# Antibody Fv variants against an archaeal Nmd3 N-terminal domain-containing protein

The target is an Nmd3 N-terminal domain-containing protein from Archaea, and the sequence used may represent a single domain.

Target sequence: MSKSTHFNNPKYFEAIIQLRPYNQEVFEFIEKQIQNKNNQEYFISKIEELKTGIDIYFSSQRYARTLGQLLKRKFPKGELLITKKMHTRDRMTDRELSRATVLFRLKKKRDDVKEE

Starting Fv: VH: EVQLVESGGGLVKPGGSLRLSCAASGFKFFFHWMHWVRQTPEKRLEWVATINESGTFTYFPDSVKGRFTISRDNAKNSLYLQMNSLRAEDTAVYYCARDSVVDSERGYEVIDVWGQGTTVTVSS VL: DIVMTQTPLSLSVTPGQPASISCKSSQRILDIYGDTYLNWYLQKPGQSPQLLIYYVSNRFSGVPDRFSGSGSGTDFTLKISRVEAEDVGVYYCMQDLQFPFTFGGGTKVEIK

Predicted complex (target, then binder):
């Protein structure tokens, strides 16, 4: 049990995938990738709606980074930024625990900008 | 305003079935995990079902596993609980409950909104 | 399953006096990141439960500052610094670290 995350905890997360702005195609692509992996270690633990987009809290830091790269391939005009932040230390092993932020940003269409 | 409105409760005999509905409004339903929580006549609270945002994950305690099914229709902003093989101990007020991030800086998520409840009575 | 035990079962309080409610979990409800998944709900007479405190000590929006939560490990406390008439009802602690999610048995608070 010490080698794996505790998947009986539905609120567990190691990464936040940030979509800016919200885009239904991008979100559905993410959900499809997770479903296709069919791995109970890979799940969305929560989604937070913001004015600027959504934050997707995800169970696996490693796969969240992979999802970021898949997003960049599928939506090449998007911008990808991955950052890591130390969150805490495991008290049992004194090892560093960290979480990642995977930011995927889409630009507005030119026509939308003209309407200012 | 955020609202959850349950319906479909009633009197049913042991072994019978009921389908509960929950109509959601005032928020983007498809972003939220949803739950059913029941309150017994003795006022104990008991979680009975969970469903994720897409409906691809569901979970139940052993007390109702195999008898209850949870589903959602995101196009209709609706949550459902199908209850089969009902027993006297299933008599309760059934609440629809929303799971939400209530602390953006820490990402803390909790059940923050409950409906008014619908009463299910299982009796001979 | 994580069993949540509340004491006392009921509490009769003179208005303006403090109240304290204990909740004990049968095991730690702390994840490896140090977050403790202990929440408090109030059910006023004739109403559905409402969130008071999340993750041990954080007051939900609109909850008066006379309510405070504390604790660690398996021992948790809800305090009301000066009980008011509107605070009457049944208080429940709850863990949502892991399935099955479980509630305490409730503590009824009434005014004397």
């Amino acid at each position: 049990m010490s080698k794996s995350t505790h998947f009986n905890n539905p609120k567990y997360f190691e990464a936040i995938i940030q979509l800016r702005p919200y885009n239904q195609e991008v979100f559905e692509f993410i959900e499809k990738q997770i479903q296709n992996k069919n791995n109970q270690e890979y799940f969305i633990s929560k989604i937070e709606e913001l004015k600027t987009g959504i934050d997707i809290y995800f169970s696996s830091q490693r796969y969240a980074r992979t999802l970021g790269q898949l997003l960049k391939r599928k939506f090449p005009k998007g911008e990808l930024l991955i950052t890591k932040k130390m969150h805490t230390r495991d008290r049992m092993t004194d090892r560093e625990l960290s979480r990642a932020t995977v930011l995927f940003r889409l630009k507005k269409k030119r026509d939308d900008v003209k309407e200012e | 305003e955020v609202q959850l409105v349950e319906s479909g409760g009633g009197l049913v005999k042991p072994g019978g079935s009921l389908r509960l509905s929950c109509a959601a409004s005032g928020f983007k339903f498809f972003f939220h995990w949803m739950h059913w929580v029941r309150q017994t006549p003795e006022k104990r609270l008991e979680w009975v079902a969970t469903i994720n945002e897409s409906g691809t994950f569901t979970y139940f305690p052993d007390s109702v596993k195999g008898r209850f099914t949870i589903s959602r229709d995101n196009a209709k902003n609706s949550l459902y609980l199908q209850m089969n093989s009902l027993r006297a101990e299933d008599t309760a007020v059934y609440y629809c409950a929303r799971d939400s991030v209530v602390d953006s800086e820490r990402g803390y998520e909790v059940i923050d909104v409950w409906g008014q409840g619908t009463t299910v009575t299982v009796s001979s | 399953d994580i069993v949540m035990t509340q004491t006392p079962l009921s509490l009769s309080v003179t208005p303006g006096q403090p109240a304290s409610i204990s909740c004990k979990s049968s095991q730690r409800i702390l994840d490896i990141y140090g977050d403790t998944y202990l929440n408090w709900y109030l059910q006023k007479p004739g109403q559905s439960p409402q969130l008071l405190i999340y993750y041990v000590s954080n007051r939900f929006s609109g909850v008066p500052d006379r309510f405070s939560g504390s604790g660690s490990g398996t021992d948790f406390t809800l305090k009301i610094s000066r009980v008011e008439a509107e605070d009457v009802g049944v208080y429940y602690c709850m863990q949502d670290l892991q399935f099955p999610f479980t509630f305490g048995g409730g503590t009824k608070v009434e005014i004397k």

All structures and binding effects here are computed, and none has been tested by experiment. Binder residues are marked HC (heavy chain) or LC (light chain), and numbering runs sequentially along each chain rather than following an antibody scheme.

In the starting model, the heavy chain lies across the target strand running from Ser45 to Glu49. HC Phe31 rests against target Tyr22, Ile47, Glu49 and Ile54, HC Lys28 forms a salt bridge with target Glu49, and CDR-H3 reaches target Lys11, Lys46 and Glu48. The light chain covers the target loop from Asn8 to Tyr12, with CDR-L1 extending to target His87, Leu97 and Arg99. Each variant is built on, and compared with, the best design so far, called the template.

## 1. HC V101K

Predicted binding is reduced by HC V101K. In the template, this CDR-H3 valine sits against target Lys46 and Glu48. The variant has no reliable pose, so its contacts are unknown. Lysine could in principle pair with the glutamate, but its length and its charge beside target Lys46 may make it a poorer fit than compact valine.

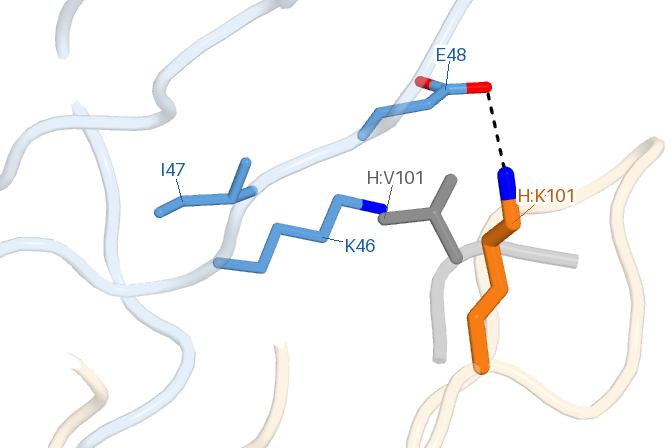
HC V101K is shown with the old side chain in gray, the new one in orange, and target Lys46, Ile47 and Glu48 in blue. In every panel, a dashed line is a polar contact in that particular model; only those that persist from model to model count as bonds in the text.

## 2. HC F31Y

With HC F31Y in CDR-H1, computed binding goes down. The phenylalanine occupies a largely hydrophobic patch formed by target Tyr22, Ile47, Glu49 and Ile54, and the model cannot place the tyrosine variant with confidence. The only addition is a hydroxyl, which may crowd the patch or lose its water without finding a hydrogen-bond partner.

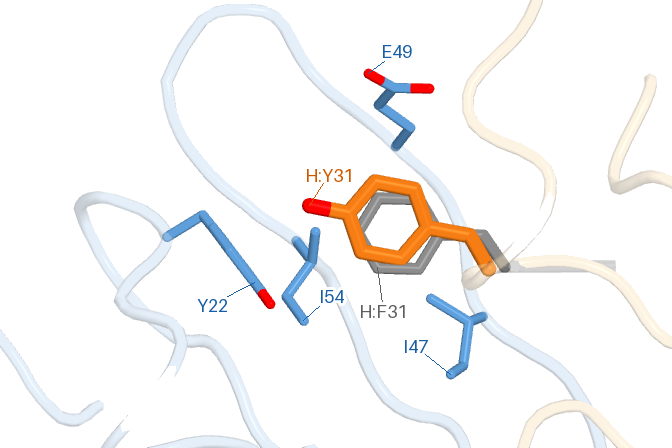
HC F31Y is shown with target Tyr22, Ile47, Glu49 and Ile54.

## 3. LC F99H

LC F99H gives a predicted loss. This CDR-L3 phenylalanine lays its ring against target Pro10, while its backbone hydrogen-bonds to that of target Asn8. How the variant sits is uncertain. Aromatic rings pack well against proline, and the smaller, more polar histidine is plausibly a weaker partner.

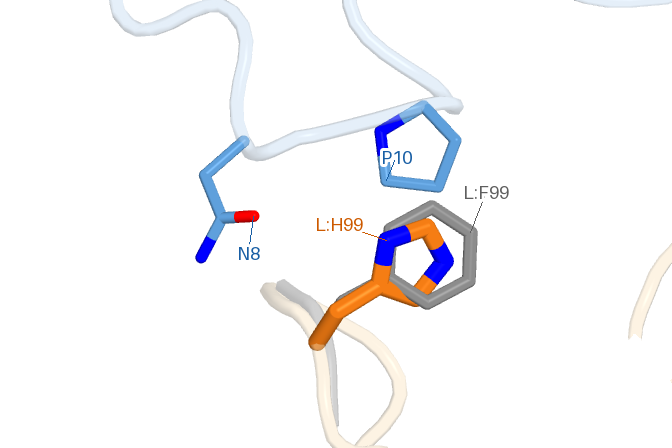
LC F99H is overlaid on the template's pose beside target Asn8 and Pro10.

## 4. HC S104E

The HC S104E variant is less likely to bind, by the model. The CDR-H3 serine hydrogen-bonds to target Glu48, and no dependable pose emerges once it is replaced. A charged glutamate cannot donate that bond and would bring two carboxylates together, a likely source of the loss. The starting design remains the template.

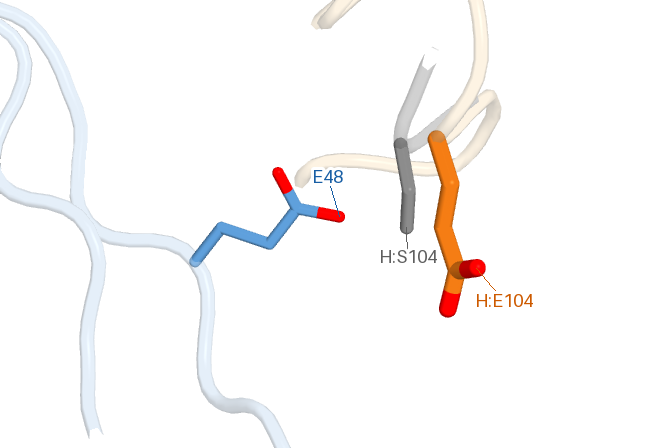
HC S104E is shown beside target Glu48.

## 5. HC F57R

HC F57R gives a large predicted gain. The CDR-H2 phenylalanine has no consistent contact with the target. Arginine hydrogen-bonds to the backbone of target Asn39, Gln40 and Tyr42 and lies against target Gln40 and Phe43. Its long side chain ends in several hydrogen-bond donors, well suited to a loop's exposed carbonyls, which probably turns an idle position into an anchor. This variant becomes the template.

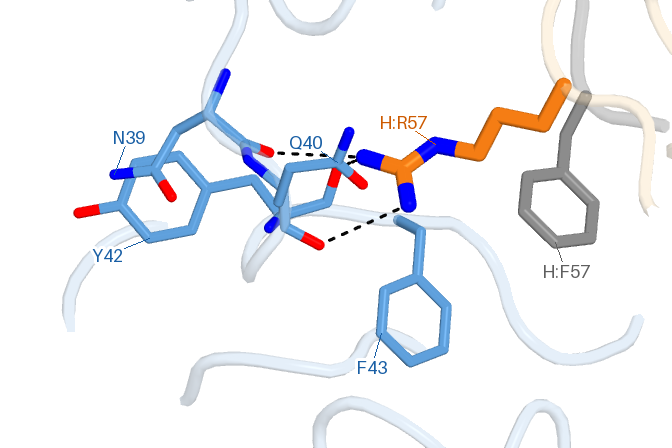
HC F57R is shown with target Asn39, Gln40, Tyr42 and Phe43.

## 6. HC E109Y

Computed binding goes down sharply with HC E109Y. The CDR-H3 glutamate touches target Lys46 and hydrogen-bonds through its own backbone to target Lys11. The variant yields no trustworthy pose. A bulky ring may not fit here without displacing the loop and its backbone bond.

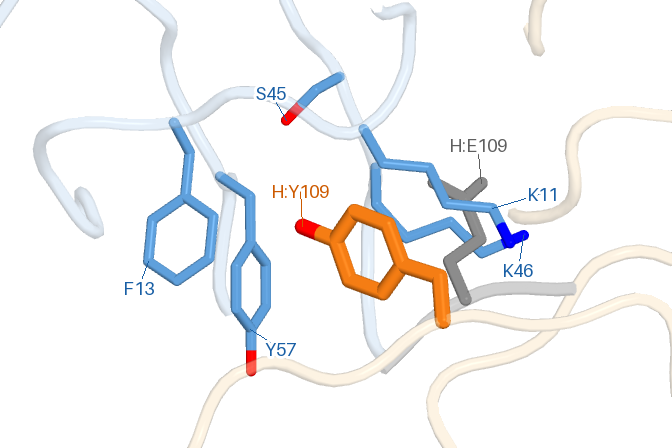
HC E109Y is shown among target Lys11, Phe13, Ser45, Lys46 and Tyr57.

## 7. LC Y33R

LC Y33R, in CDR-L1, reduces predicted binding. Tyrosine nestles against target Tyr12, Leu97 and Arg99, whereas arginine exchanges these for target Phe13. Elsewhere, HC Phe31 picks up a contact with target Phe27. The lost ring packing seems to outweigh these additions, and a positive charge near target Arg99 may also be unwelcome.

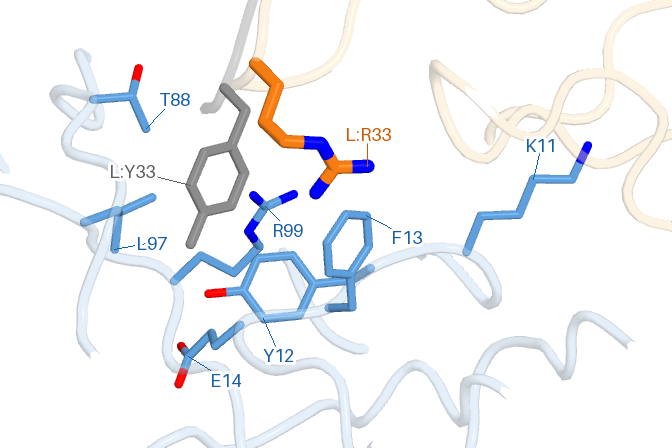
LC Y33R is shown with nearby target residues, including Tyr12, Phe13, Leu97 and Arg99.

## 8. HC E53H

Predicted binding is improved by HC E53H. The CDR-H2 glutamate contacts target Ile44 and Ile47, but holds its negative charge close to Glu31 on a target helix. Histidine keeps both isoleucine contacts and hydrogen-bonds to that glutamate. Replacing repulsion with a bond likely explains the gain, even though HC Trp33 loses a hydrogen bond to the backbone of target Ile44. The mutation joins HC F57R in the template.

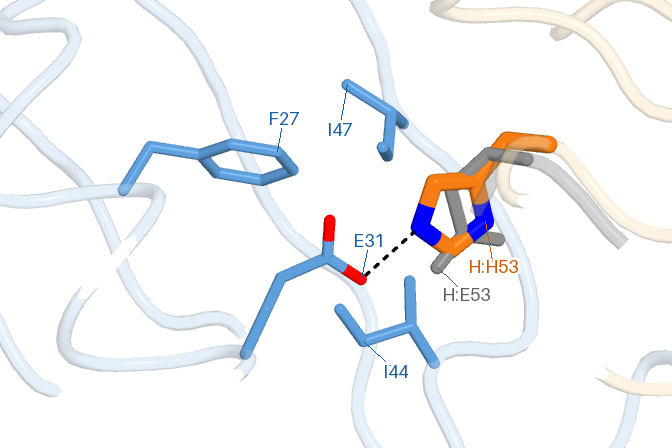
HC E53H is shown with target Phe27, Glu31, Ile44 and Ile47.

## 9. LC Y33N

LC Y33N brings a large predicted loss. In the current template, the tyrosine lies against target Tyr12, His87 and Arg99 and hydrogen-bonds to the backbone of target Ser98. Asparagine only grazes target Phe13, His87, Leu97 and Arg99, and appears too short and polar to fill the ring's place. Added packing between HC His53 and target Glu31 does not make up the difference.

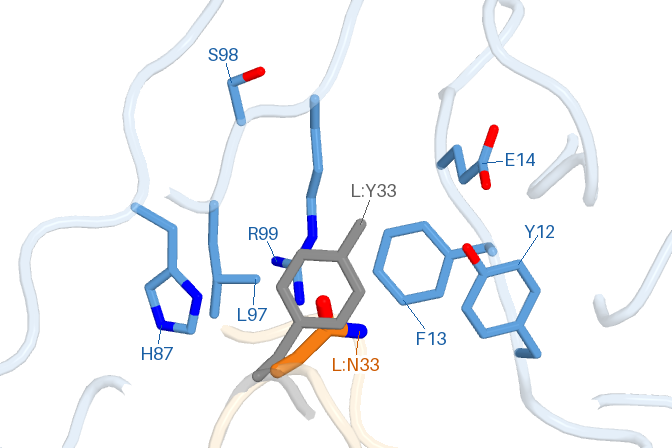
LC Y33N is shown with target residues including Tyr12, Phe13, His87, Leu97, Ser98 and Arg99.

## 10. HC V110R

By the model, HC V110R makes the Fv much less likely to bind. The CDR-H3 valine only brushes target Lys11, while arginine puts a positive charge close to that lysine. Repulsion, perhaps with crowding, is the probable cause. A position that makes little contact can still be sensitive to what occupies it.

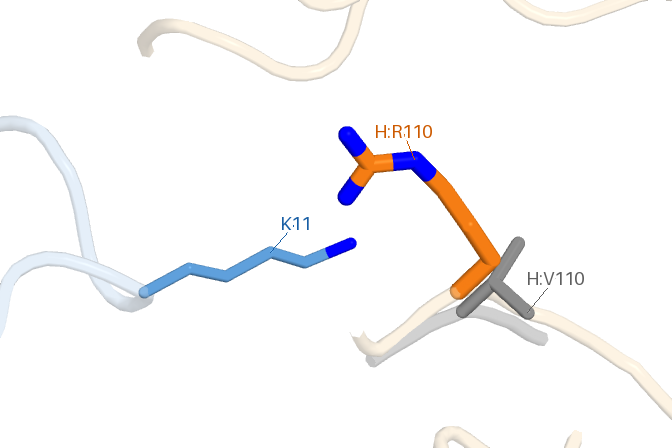
HC V110R is shown beside target Lys11.

## 11. LC Y37D

With LC Y37D, predicted binding is greatly reduced. The CDR-L1 tyrosine lies along target Lys11, and aspartate replaces that packing with a salt bridge. LC Tyr55 also gains a hydrogen bond to the lysine, while LC Tyr33 loses its bond to the backbone of target Ser98. The new polar contacts apparently fail to repay the missing aromatic surface and the cost of stripping water from charged groups.

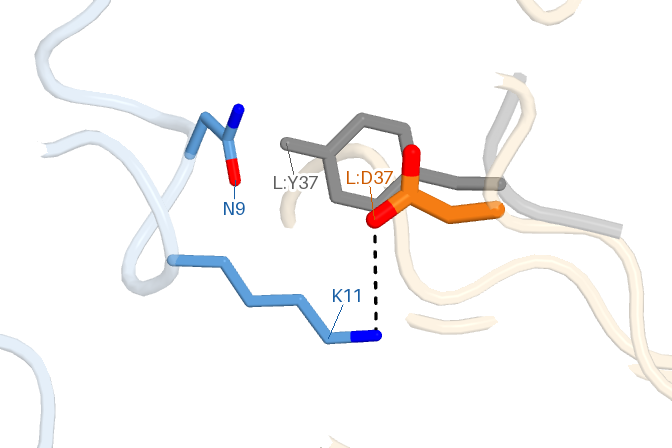
LC Y37D is shown with target Asn9 and Lys11.

## 12. LC Y33F

Predicted binding is essentially unchanged by LC Y33F. Phenylalanine keeps the contacts with target Tyr12 and Arg99, meets target Glu14 and Leu97 in place of His87, and gives up the hydrogen bond to target Ser98. Together with the arginine and asparagine variants, this suggests that the ring matters and the hydroxyl is dispensable. The template keeps tyrosine.

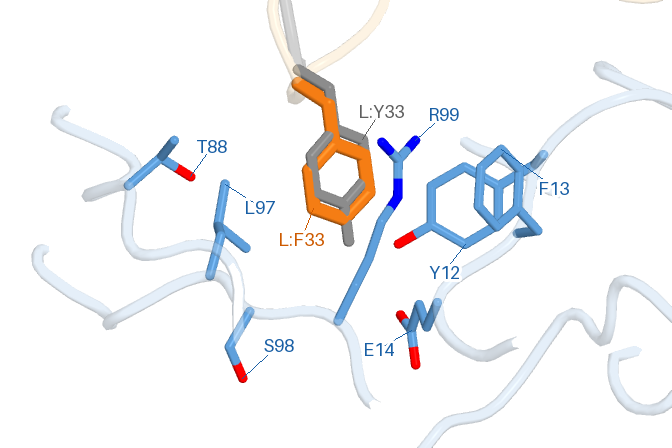
LC Y33F is shown with target residues including Tyr12, Glu14, Leu97, Ser98 and Arg99.

## 13. HC E109S

Computed binding goes up with HC E109S. Like glutamate, serine touches target Lys46 and bonds through its backbone to target Lys11, so the contacts do not explain the gain. Since tyrosine fares much worse here, one reading is that a small side chain lets CDR-H3 settle more easily. The mutation is carried into the template.

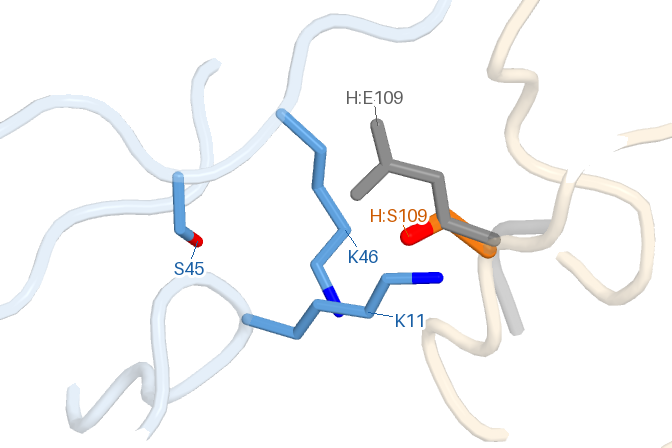
HC E109S is shown with target Lys11, Ser45 and Lys46.

## 14. LC D96S

LC D96S leaves computed binding about the same. The CDR-L3 aspartate forms a salt bridge with target Lys11, while serine simply rests against it. Meanwhile, HC Ser109 gains a hydrogen bond to that lysine, and LC Asp35 forms a salt bridge with target Arg99. These may offset the lost charge pair. The template retains aspartate.

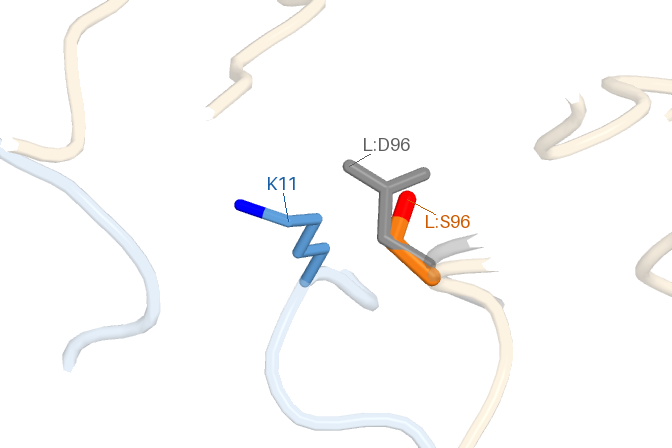
LC D96S is shown beside target Lys11.

## The top-ranked design

The best design of the series carries HC E53H/F57R/E109S with the starting light chain. Its predicted binding is greatly improved over the start, and its interface is modeled with confidence.

Final Fv: VH: EVQLVESGGGLVKPGGSLRLSCAASGFKFFFHWMHWVRQTPEKRLEWVATINHSGTRTYFPDSVKGRFTISRDNAKNSLYLQMNSLRAEDTAVYYCARDSVVDSERGYSVIDVWGQGTTVTVSS VL: DIVMTQTPLSLSVTPGQPASISCKSSQRILDIYGDTYLNWYLQKPGQSPQLLIYYVSNRFSGVPDRFSGSGSGTDFTLKISRVEAEDVGVYYCMQDLQFPFTFGGGTKVEIK

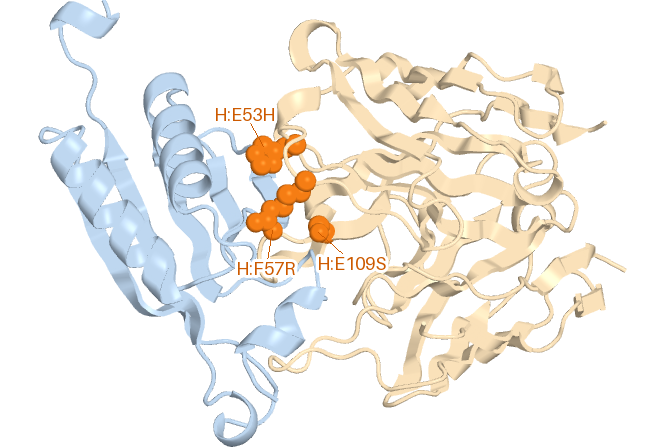
The whole final complex is shown with the target in pale blue, the binder in pale orange, and side chains that differ from the start as orange spheres.

## What this target wants from a binder

In CDR-H2, the predictions favor hydrogen-bond donors: arginine at HC 57 for the backbone of the target loop around Gln40, and histidine rather than an acid at HC 53, beside target Glu31. Along the target strand, they favor a nonpolar ring at HC 31, compact valine at HC 101, and small serines at HC 104 and HC 109.

On the light chain, the model prefers aromatic packing: tyrosine or phenylalanine at LC 33, tyrosine at LC 37 against target Lys11, and phenylalanine at LC 99 against target Pro10. Target Lys11 also pairs with HC Asp99 and LC Asp96 in the final design, although the latter salt bridge appears replaceable.

The predictions argue against placing like charges near target Lys11, Glu31, Lys46 or Glu48, adding bulk at HC 109, or making the rings at HC 31 and LC 99 more polar. They also caution against trading a well-packed ring for a charged or short polar side chain, even when the trade creates a salt bridge.